The target is the VRR-NUC domain-containing protein from *Amycolatopsis alkalitolerans*; VRR-NUC domains belong to a family of nuclease-like folds. The binder is a 65-residue minibinder whose contacts come from two helices.

Target sequence: MQVEVRTAAAELGIRCFHPHESRRDMPGWPDLVLFGRGGLIFRELKSTAGRVSRDQQLVGAELARAGADWAVWRPKDWLDGRIHRELNQLARVNKITH

Starting binder sequence: DTPSEAIIEILLQILKEAVEEAIEEMKRKSEEMSEDDREDFKAFKRAREWVDRLEERFIRRRRRR

A model of the two together, with the target as the first chain:
Amino acid sequence: MQVEVRTAAAELGIRCFHPHESRRDMPGWPDLVLFGRGGLIFRELKSTAGRVSRDQQLVGAELARAGADWAVWRPKDWLDGRIHRELNQLARVNKITH
Amino acid sequence: DTPSEAIIEILLQILKEAVEEAIEEMKRKSEEMSEDDREDFKAFKRAREWVDRLEERFIRRRRRR
Repeated sequence: MQVEVRTAAAELGIRCFHPHESRRDMPGWPDLVLFGRGGLIFRELKSTAGRVSRDQQLVGAELARAGADWAVWRPKDWLDGRIHRELNQLARVNKITH
Repeated sequence: DTPSEAIIEILLQILKEAVEEAIEEMKRKSEEMSEDDREDFKAFKRAREWVDRLEERFIRRRRRR
């Protein structure tokens, strides 16, 4: 799923940042930060049965209280088109294929 | 500071660095920017400012504890 999300984001001109790939990786950081013409969002990627860890819940809750757009994406959200709709909103509709 | 607060502060710092890197990449193209490139540049600058505002909100909320 992560590869598919990164590919779809790139096709829409959205930049993906992966905090866990940084030298200062810390528990609870979201898997993705995406930014484009429509703004910036934080997303946690989970398997269908995957649990949001306590560290992830705490970081997410603090980000949300500060006004950030934090949410969880699961495989069903890719399959039913939610992730694609959110990416389109973040891209402000204009595809970068031109 | 609580552990979650420190985690978020460091996250926001590396996020600012990532957005700044994207902006610098666009600046290296500045003499040949298309209209799409300029719109992306503006969007990345807005994202950078938004991260600053988010950081301010986090600091302000922490001080009220």

Structures and effects on binding alike were computed from modelled interfaces, not measured by experiment.

In the starting model, helix 1 laid a row of hydrophobic side chains on the target. I7, I10, L11 and I14 all met target W29, with I7 and I10 also reaching M26. L15 lay against F17, V33, L40 and F42, while I8 sat beside V59 and E62. Further along, V19 and A22 touched F35, and E25 formed a salt bridge with R15.

Helix 2 gathered around target R37. D36 and D40 paired with its positive charge, A43 lay against it, and the side chain of R46 hydrogen-bonded to its backbone. F44 covered R15 and F35, W50 and L54 shared F42 and A68, and F58 rested on E62. This was the first parent sequence, the one each new design was compared with until a better one replaced it.

**Design 1: I8V and W50K**

I8 in helix 1 became valine and W50 in helix 2 became lysine, and the design was predicted to bind about as well as the parent sequence, which stayed in place. I8 had touched target V59 and E62; V8 kept V59 and met L63 instead of E62. W50 had covered L40, F42 and A68, whereas K50 only grazed G67. The tryptophan's contacts may therefore have been worth little, though the two changes were not separated.

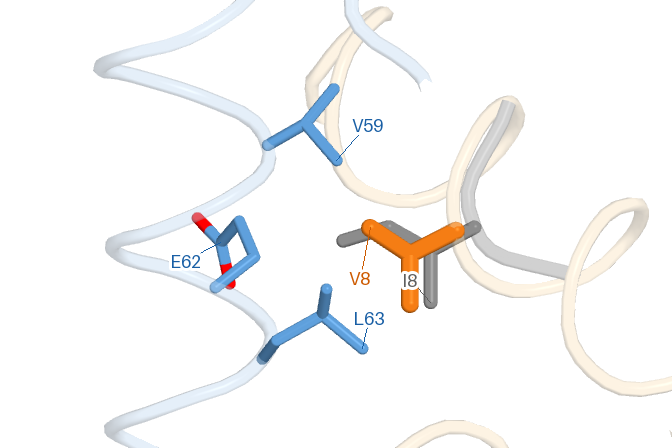
Close-up of I8V, with the old side chain in gray, the new one in orange and target residues V59, E62 and L63 in blue. Dashes in these pictures mark polar contacts in a single prediction; only those that persist from model to model count as bonds in the text.

**Design 2: E25K, A43M and F44H**

With E25 in helix 1 changed to lysine, and A43 and F44 in helix 2 changed to methionine and histidine, the design was expected to be a weaker binder. It was not carried forward. E25 had paired with target R15, and K25 made no lasting contact. M43 kept R37 and added F35 and G36, but H44 lost F35 and only brushed R15. D36 also lost its backbone hydrogen bond to R37. Placing a positive lysine near a positive arginine is a likely part of the problem, though three changes came together.

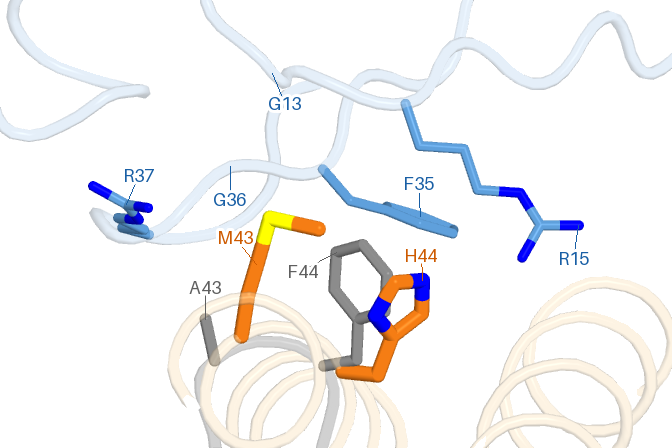
Close-up of A43M and F44H beside target residues G13, R15, F35, G36 and R37.

**Design 3: D40N, F44L and A47R**

These three changes, all in helix 2, were predicted to weaken binding greatly, and the parent sequence was kept. D40 had formed a salt bridge with target R37, F44 had covered R15 and F35, and A47 had lightly touched F35 and L40. The model gave no trustworthy placement for the new design, so its contacts cannot be compared. Asparagine carries no charge to pair with R37, which may have contributed.

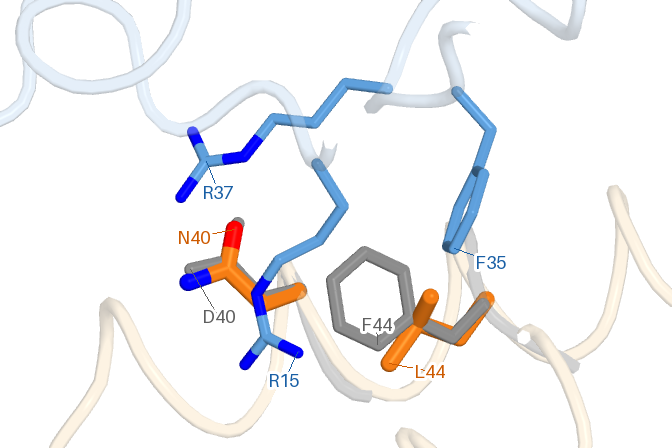
Close-up of D40N and F44L, laid onto the earlier design's pose, with target residues R15, F35 and R37.

**Design 4: E39Q and A43R**

Changing E39 to glutamine and A43 to arginine, both in helix 2, gave a design expected to be a far weaker binder, and neither change was kept. E39 had made slight contact with target R37, and A43 had rested against the same residue. No reliable pose was found afterwards. A long, positive side chain beside R37 plausibly brought both crowding and repulsion, but E39Q cannot be ruled out as a cause.

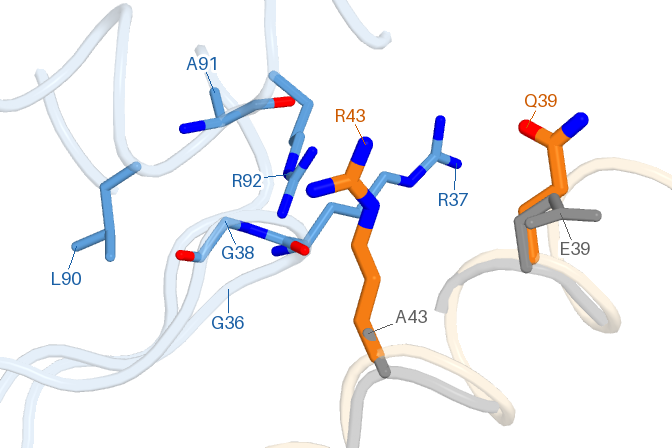
Close-up of E39Q and A43R, laid onto the earlier design's pose, with target residues G36, R37, G38, L90, A91 and R92.

**Design 5: I7L, I14A, V19A and D36A**

Three changes in helix 1 and one at D36 in helix 2 were together predicted to weaken binding by a wide margin. The parent sequence remained. I7 had met target M26 and W29, I14 had covered F17, P19 and W29, V19 had touched F35, and D36 had paired with R37. The model did not settle on a dependable pose. Less hydrophobic surface and a missing negative charge could each have hurt, and the design does not show which mattered most.

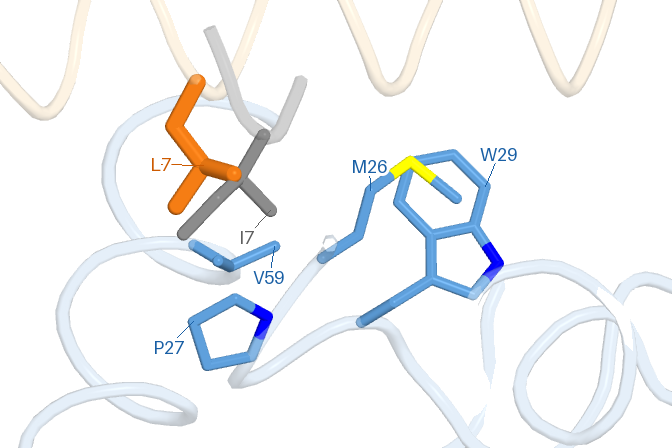
Close-up of I7L beside target residues M26, P27, W29 and V59.

**Design 6: F44Y and L54I**

Here F44 became tyrosine and L54 became isoleucine, both in helix 2, and predicted binding was essentially unchanged. Neither change was adopted. Y44 lay against target R15 and F35 just as F44 had. I54 kept F42 and A68 but lost A66, while W50 lost F42 and A22 gained R15. The small gains and losses fit a level result, since both new side chains resemble the old ones.

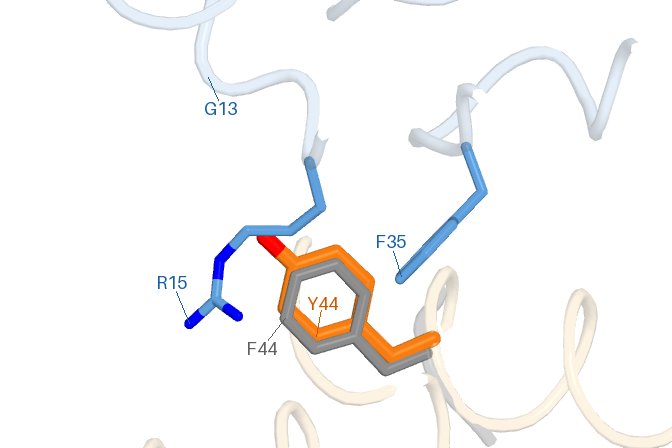
Close-up of F44Y with target residues G13, R15 and F35.

**Design 7: I7L and E39I**

I7 in helix 1 was changed to leucine and E39 in helix 2 to isoleucine, and the design was expected to be a much weaker binder. The parent sequence stood. I7 had touched target M26 and W29 and hydrogen-bonded to W29 through its backbone; E39 had only skimmed R37. With no credible pose to inspect, the contacts cannot say which change did the damage.

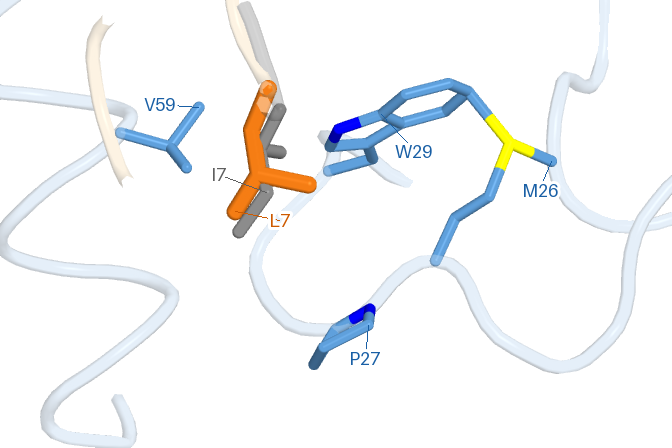
Close-up of I7L with target residues M26, P27, W29 and V59.

**Design 8: I8L**

The single change of I8 in helix 1 to leucine was predicted to weaken binding severely, so isoleucine stayed. I8 had sat against target V59 and E62, and the new design had no pose firm enough to compare. Leucine is as hydrophobic and as large as isoleucine, so shape is the likelier issue: isoleucine and valine branch right next to the backbone, and leucine branches one carbon further out.

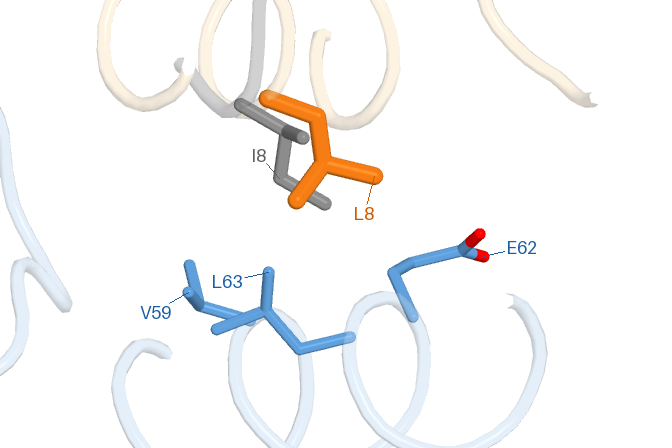
Close-up of I8L with target residues V59, E62 and L63.

**Design 9: L11M and E39F**

L11 in helix 1 became methionine and E39 in helix 2 became phenylalanine, and the design was expected to bind far more weakly. Both changes were dropped. L11 had covered target P19, W29 and P30, while E39 had lain at the edge of R37. The pose could not be modelled with confidence, and the old contacts alone do not show which change was responsible.

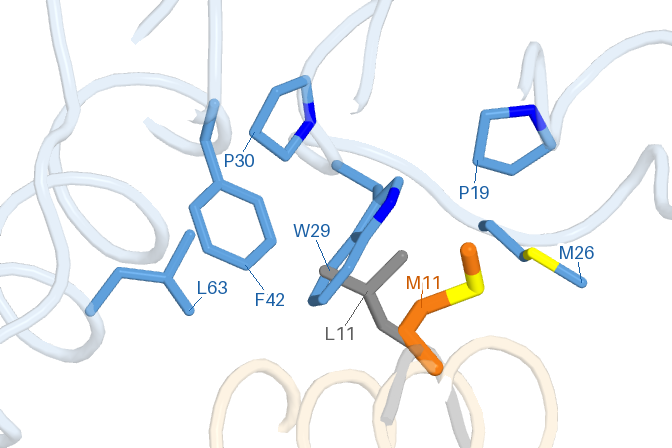
Close-up of L11M with target residues P19, M26, W29, P30, F42 and L63.

**Design 10: I7K, W50K and E56K**

I7 in helix 1, and W50 and E56 in helix 2, all became lysine, and this design was predicted to strengthen binding. All three changes were carried forward. K7 gave up its packing against target W29 but kept M26 and the backbone hydrogen bond to W29. Its side chain also formed a salt bridge with D55 and a hydrogen bond to the backbone of P27. The side chain of K50 bonded to the backbone of G67, and position 56 had no steady contact before or after. The new charge pairing with D55 is the most visible reason, although the three changes were not tested apart.

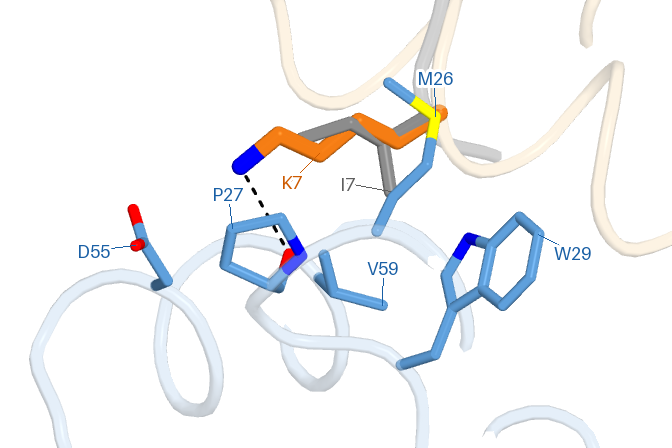
Close-up of I7K with target residues M26, P27, W29, D55 and V59.

**Design 11: F44Y**

F44 in helix 2 was changed to tyrosine, this time alone and in the new parent sequence, and the design was expected to be a stronger binder. Y44 was carried forward. Like F44, it lay against target R15 and F35; elsewhere, E39 came to rest on R37. These contacts explain little of the gain. Tyrosine keeps the aromatic ring and adds a polar hydroxyl, which may suit a spot beside a charged arginine.

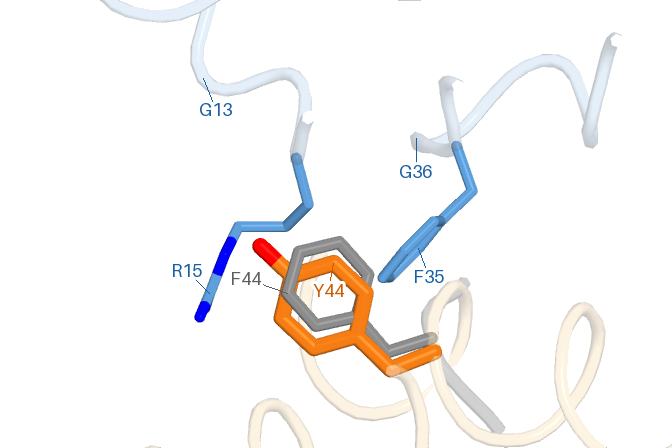
Close-up of F44Y with target residues G13, R15, F35 and G36.

**Design 12: A18H**

Changing A18 in helix 1 to histidine left predicted binding about level, and alanine was retained. Both residues touched target F17 and nothing else. The larger ring found no additional partner, which may be why it brought no benefit.

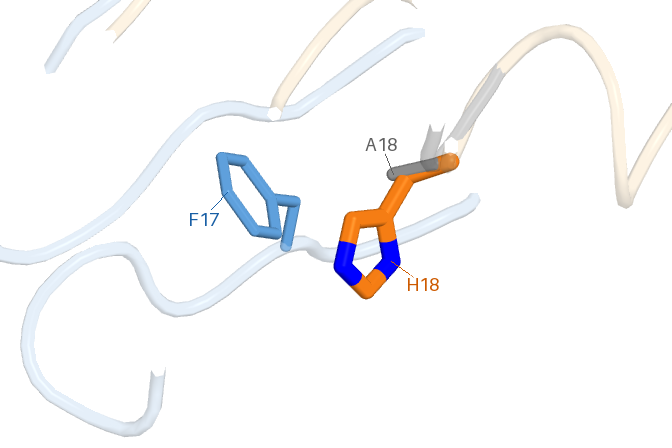
Close-up of A18H with target residue F17.

**Design 13: A43L**

A43 in helix 2 was replaced by leucine, and the design was predicted to bind far more weakly. The parent sequence was unchanged. A43 had rested against target R37, and no reliable pose emerged with L43. As this was the only change, the loss belongs to it, and the likely reason is that the bulkier side chain did not fit.

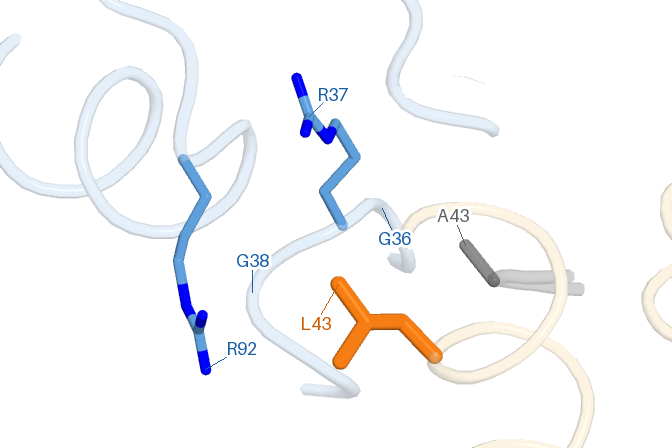
Close-up of A43L with target residues G36, R37, G38 and R92.

**Design 14: I10Q, L15V, V19M and R57F**

Three changes in helix 1 and R57F in helix 2 gave a design expected to be a weaker binder, and none was kept. Q10 still met target W29 but exchanged R24 for M26. V15 held F17 and V33 while losing L40 and F42. M19 added L40 to F35, and F57 added the target's R65 to A66. Placing polar glutamine against hydrophobic W29 and M26 may have been costly, but the four effects cannot be separated.

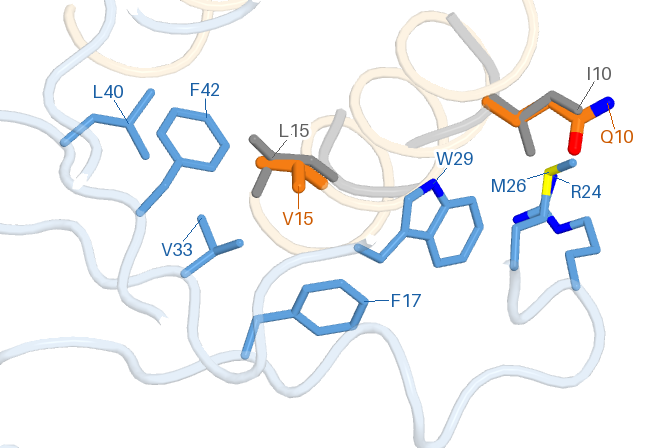
Close-up of I10Q and L15V with target residues F17, R24, M26, W29, V33, L40 and F42.

**Design 15: S4A, L15V, A18P and E39L**

S4, L15 and A18 in helix 1 became alanine, valine and proline, E39 in helix 2 became leucine, and the design was predicted to strengthen binding. All four changes joined the parent sequence. A4 kept target L58 and added V59. V15 kept F17 and V33 but lost L40 and F42, while L11 newly reached F42. P18 stayed on F17, and L39 stayed on R37. Alanine's lack of a polar group may suit L58 and V59 better than serine did, but the credit is shared among four changes.

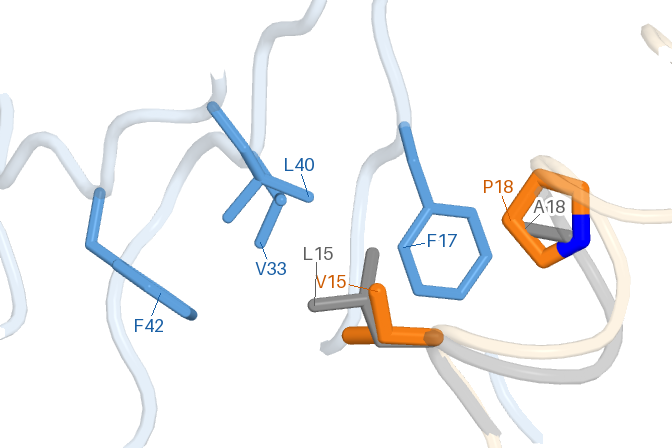
Close-up of L15V and A18P with target residues F17, V33, L40 and F42.

**Design 16: F58A and R65Q**

F58 in helix 2 became alanine and the binder's R65, in the loop at its end, became glutamine; the design was expected to be a stronger binder. Both changes were carried forward. F58 had lain against target E62 and A66, and A58 merely grazed A66. The binder's residue 65 had no steady contact either way. Elsewhere, L11 gained L63 and I14 gained R24. A hydrophobic ring beside charged E62 may have been a poor match, though neither change was tested alone.

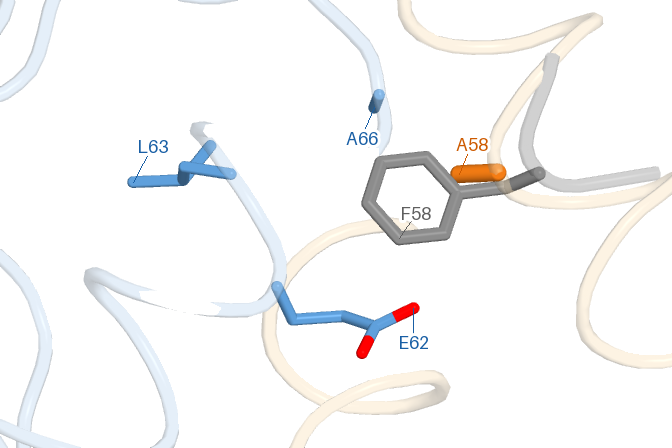
Close-up of F58A with target residues E62, L63 and A66.

**Design 17: L11A and L54F**

With L11 in helix 1 cut to alanine and L54 in helix 2 enlarged to phenylalanine, the design was predicted to bind much more weakly. The parent sequence held. L11 had reached target P19, W29, P30, F42 and L63, and A11 kept only W29. F54 retained F42, G67 and A68 and added A66. The side chain of K7 also lost its hydrogen bond to the backbone of P27. The hydrophobic contact lost at position 11 is the likelier cause, but the pairing leaves some doubt.

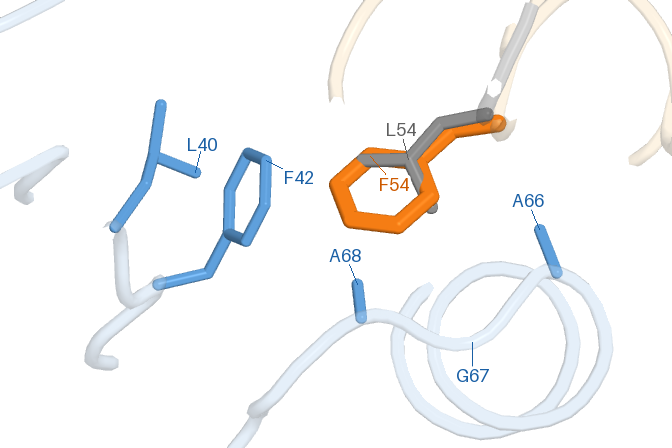
Close-up of L54F with target residues L40, F42, A66, G67 and A68.

**Design 18: A4T, L11V, L39A and D40Y**

A4 and L11 in helix 1 became threonine and valine, L39 and D40 in helix 2 became alanine and tyrosine, and the design was expected to be a far weaker binder. None of the changes was kept. A4 had covered target L58 and V59, L11 had its five hydrophobic partners, L39 had lain on R37, and D40 had paired with R37. No dependable pose was available for comparison. Losing D40's negative charge is one plausible cause among several.

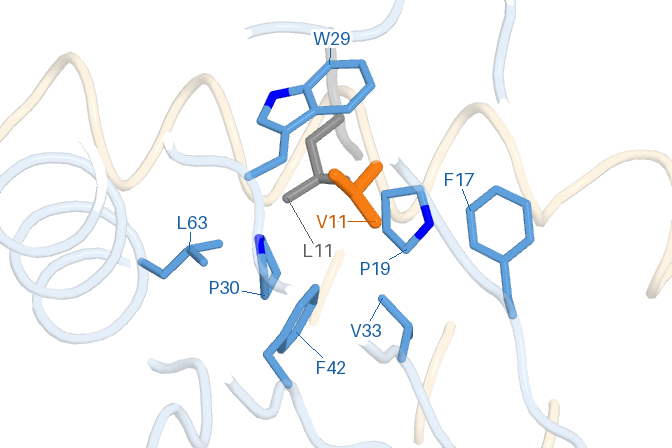
Close-up of L11V, laid onto the earlier design's pose, with target residues F17, P19, W29, P30, V33, F42 and L63.

**The best design**

The best design overall was Design 16, which carries S4A, I7K, L15V, A18P, E39L, F44Y, W50K, E56K, F58A and R65Q. It was predicted to bind far more strongly than the starting design.

Final binder sequence: DTPAEAKIEILLQIVKEPVEEAIEEMKRKSEEMSEDDRLDFKAYKRAREKVDRLEKRAIRRRRRQ

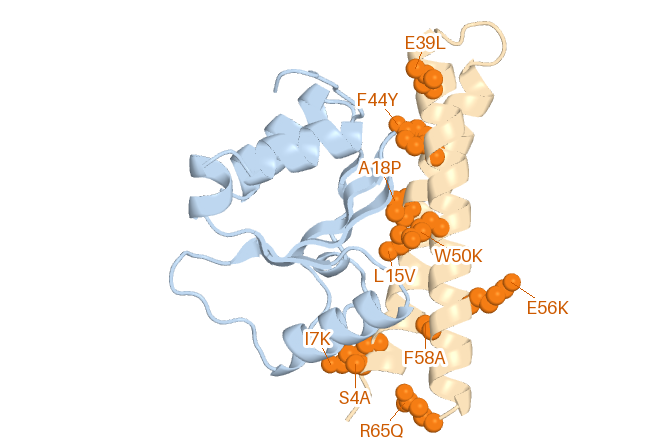
The whole final complex, with the target in pale blue, the binder in pale orange and the side chains that differ from the start shown as orange spheres.

**What this target wants from a binder**

The predictions favor a hydrophobic stripe on helix 1 facing target F17, P19, W29 and F42. Leucine at position 11 is its center: methionine, alanine and valine each appeared only in much weaker designs, always alongside other changes. Position 8 favors isoleucine, tolerated valine in a paired test, and clearly disfavored leucine. Position 15 can be valine, which appeared in both a stronger and a weaker design. At position 10, isoleucine is the safer choice, since glutamine was tried only within a weaker group.

At the edge of the stripe, the predictions favor lysine at position 7, where it can pair with target D55; leucine there appeared only in much weaker designs. Lysine at position 50 also seems acceptable, and the tryptophan it replaced was not needed.

Around target R37, helix 2 should offer negative charge and little bulk. D36 and D40 are best kept, as every design that replaced either was predicted to be much weaker, though never by that change alone. Position 43 should stay alanine: leucine alone was very damaging, and methionine and arginine appeared only in weaker designs. Position 44 favors an aromatic ring over R15 and F35, with tyrosine preferred to phenylalanine. At position 25, a negative charge facing R15 is the sensible choice.

The main things to avoid are extra bulk at position 43, positive charge facing R15 or R37, and any trimming of L11.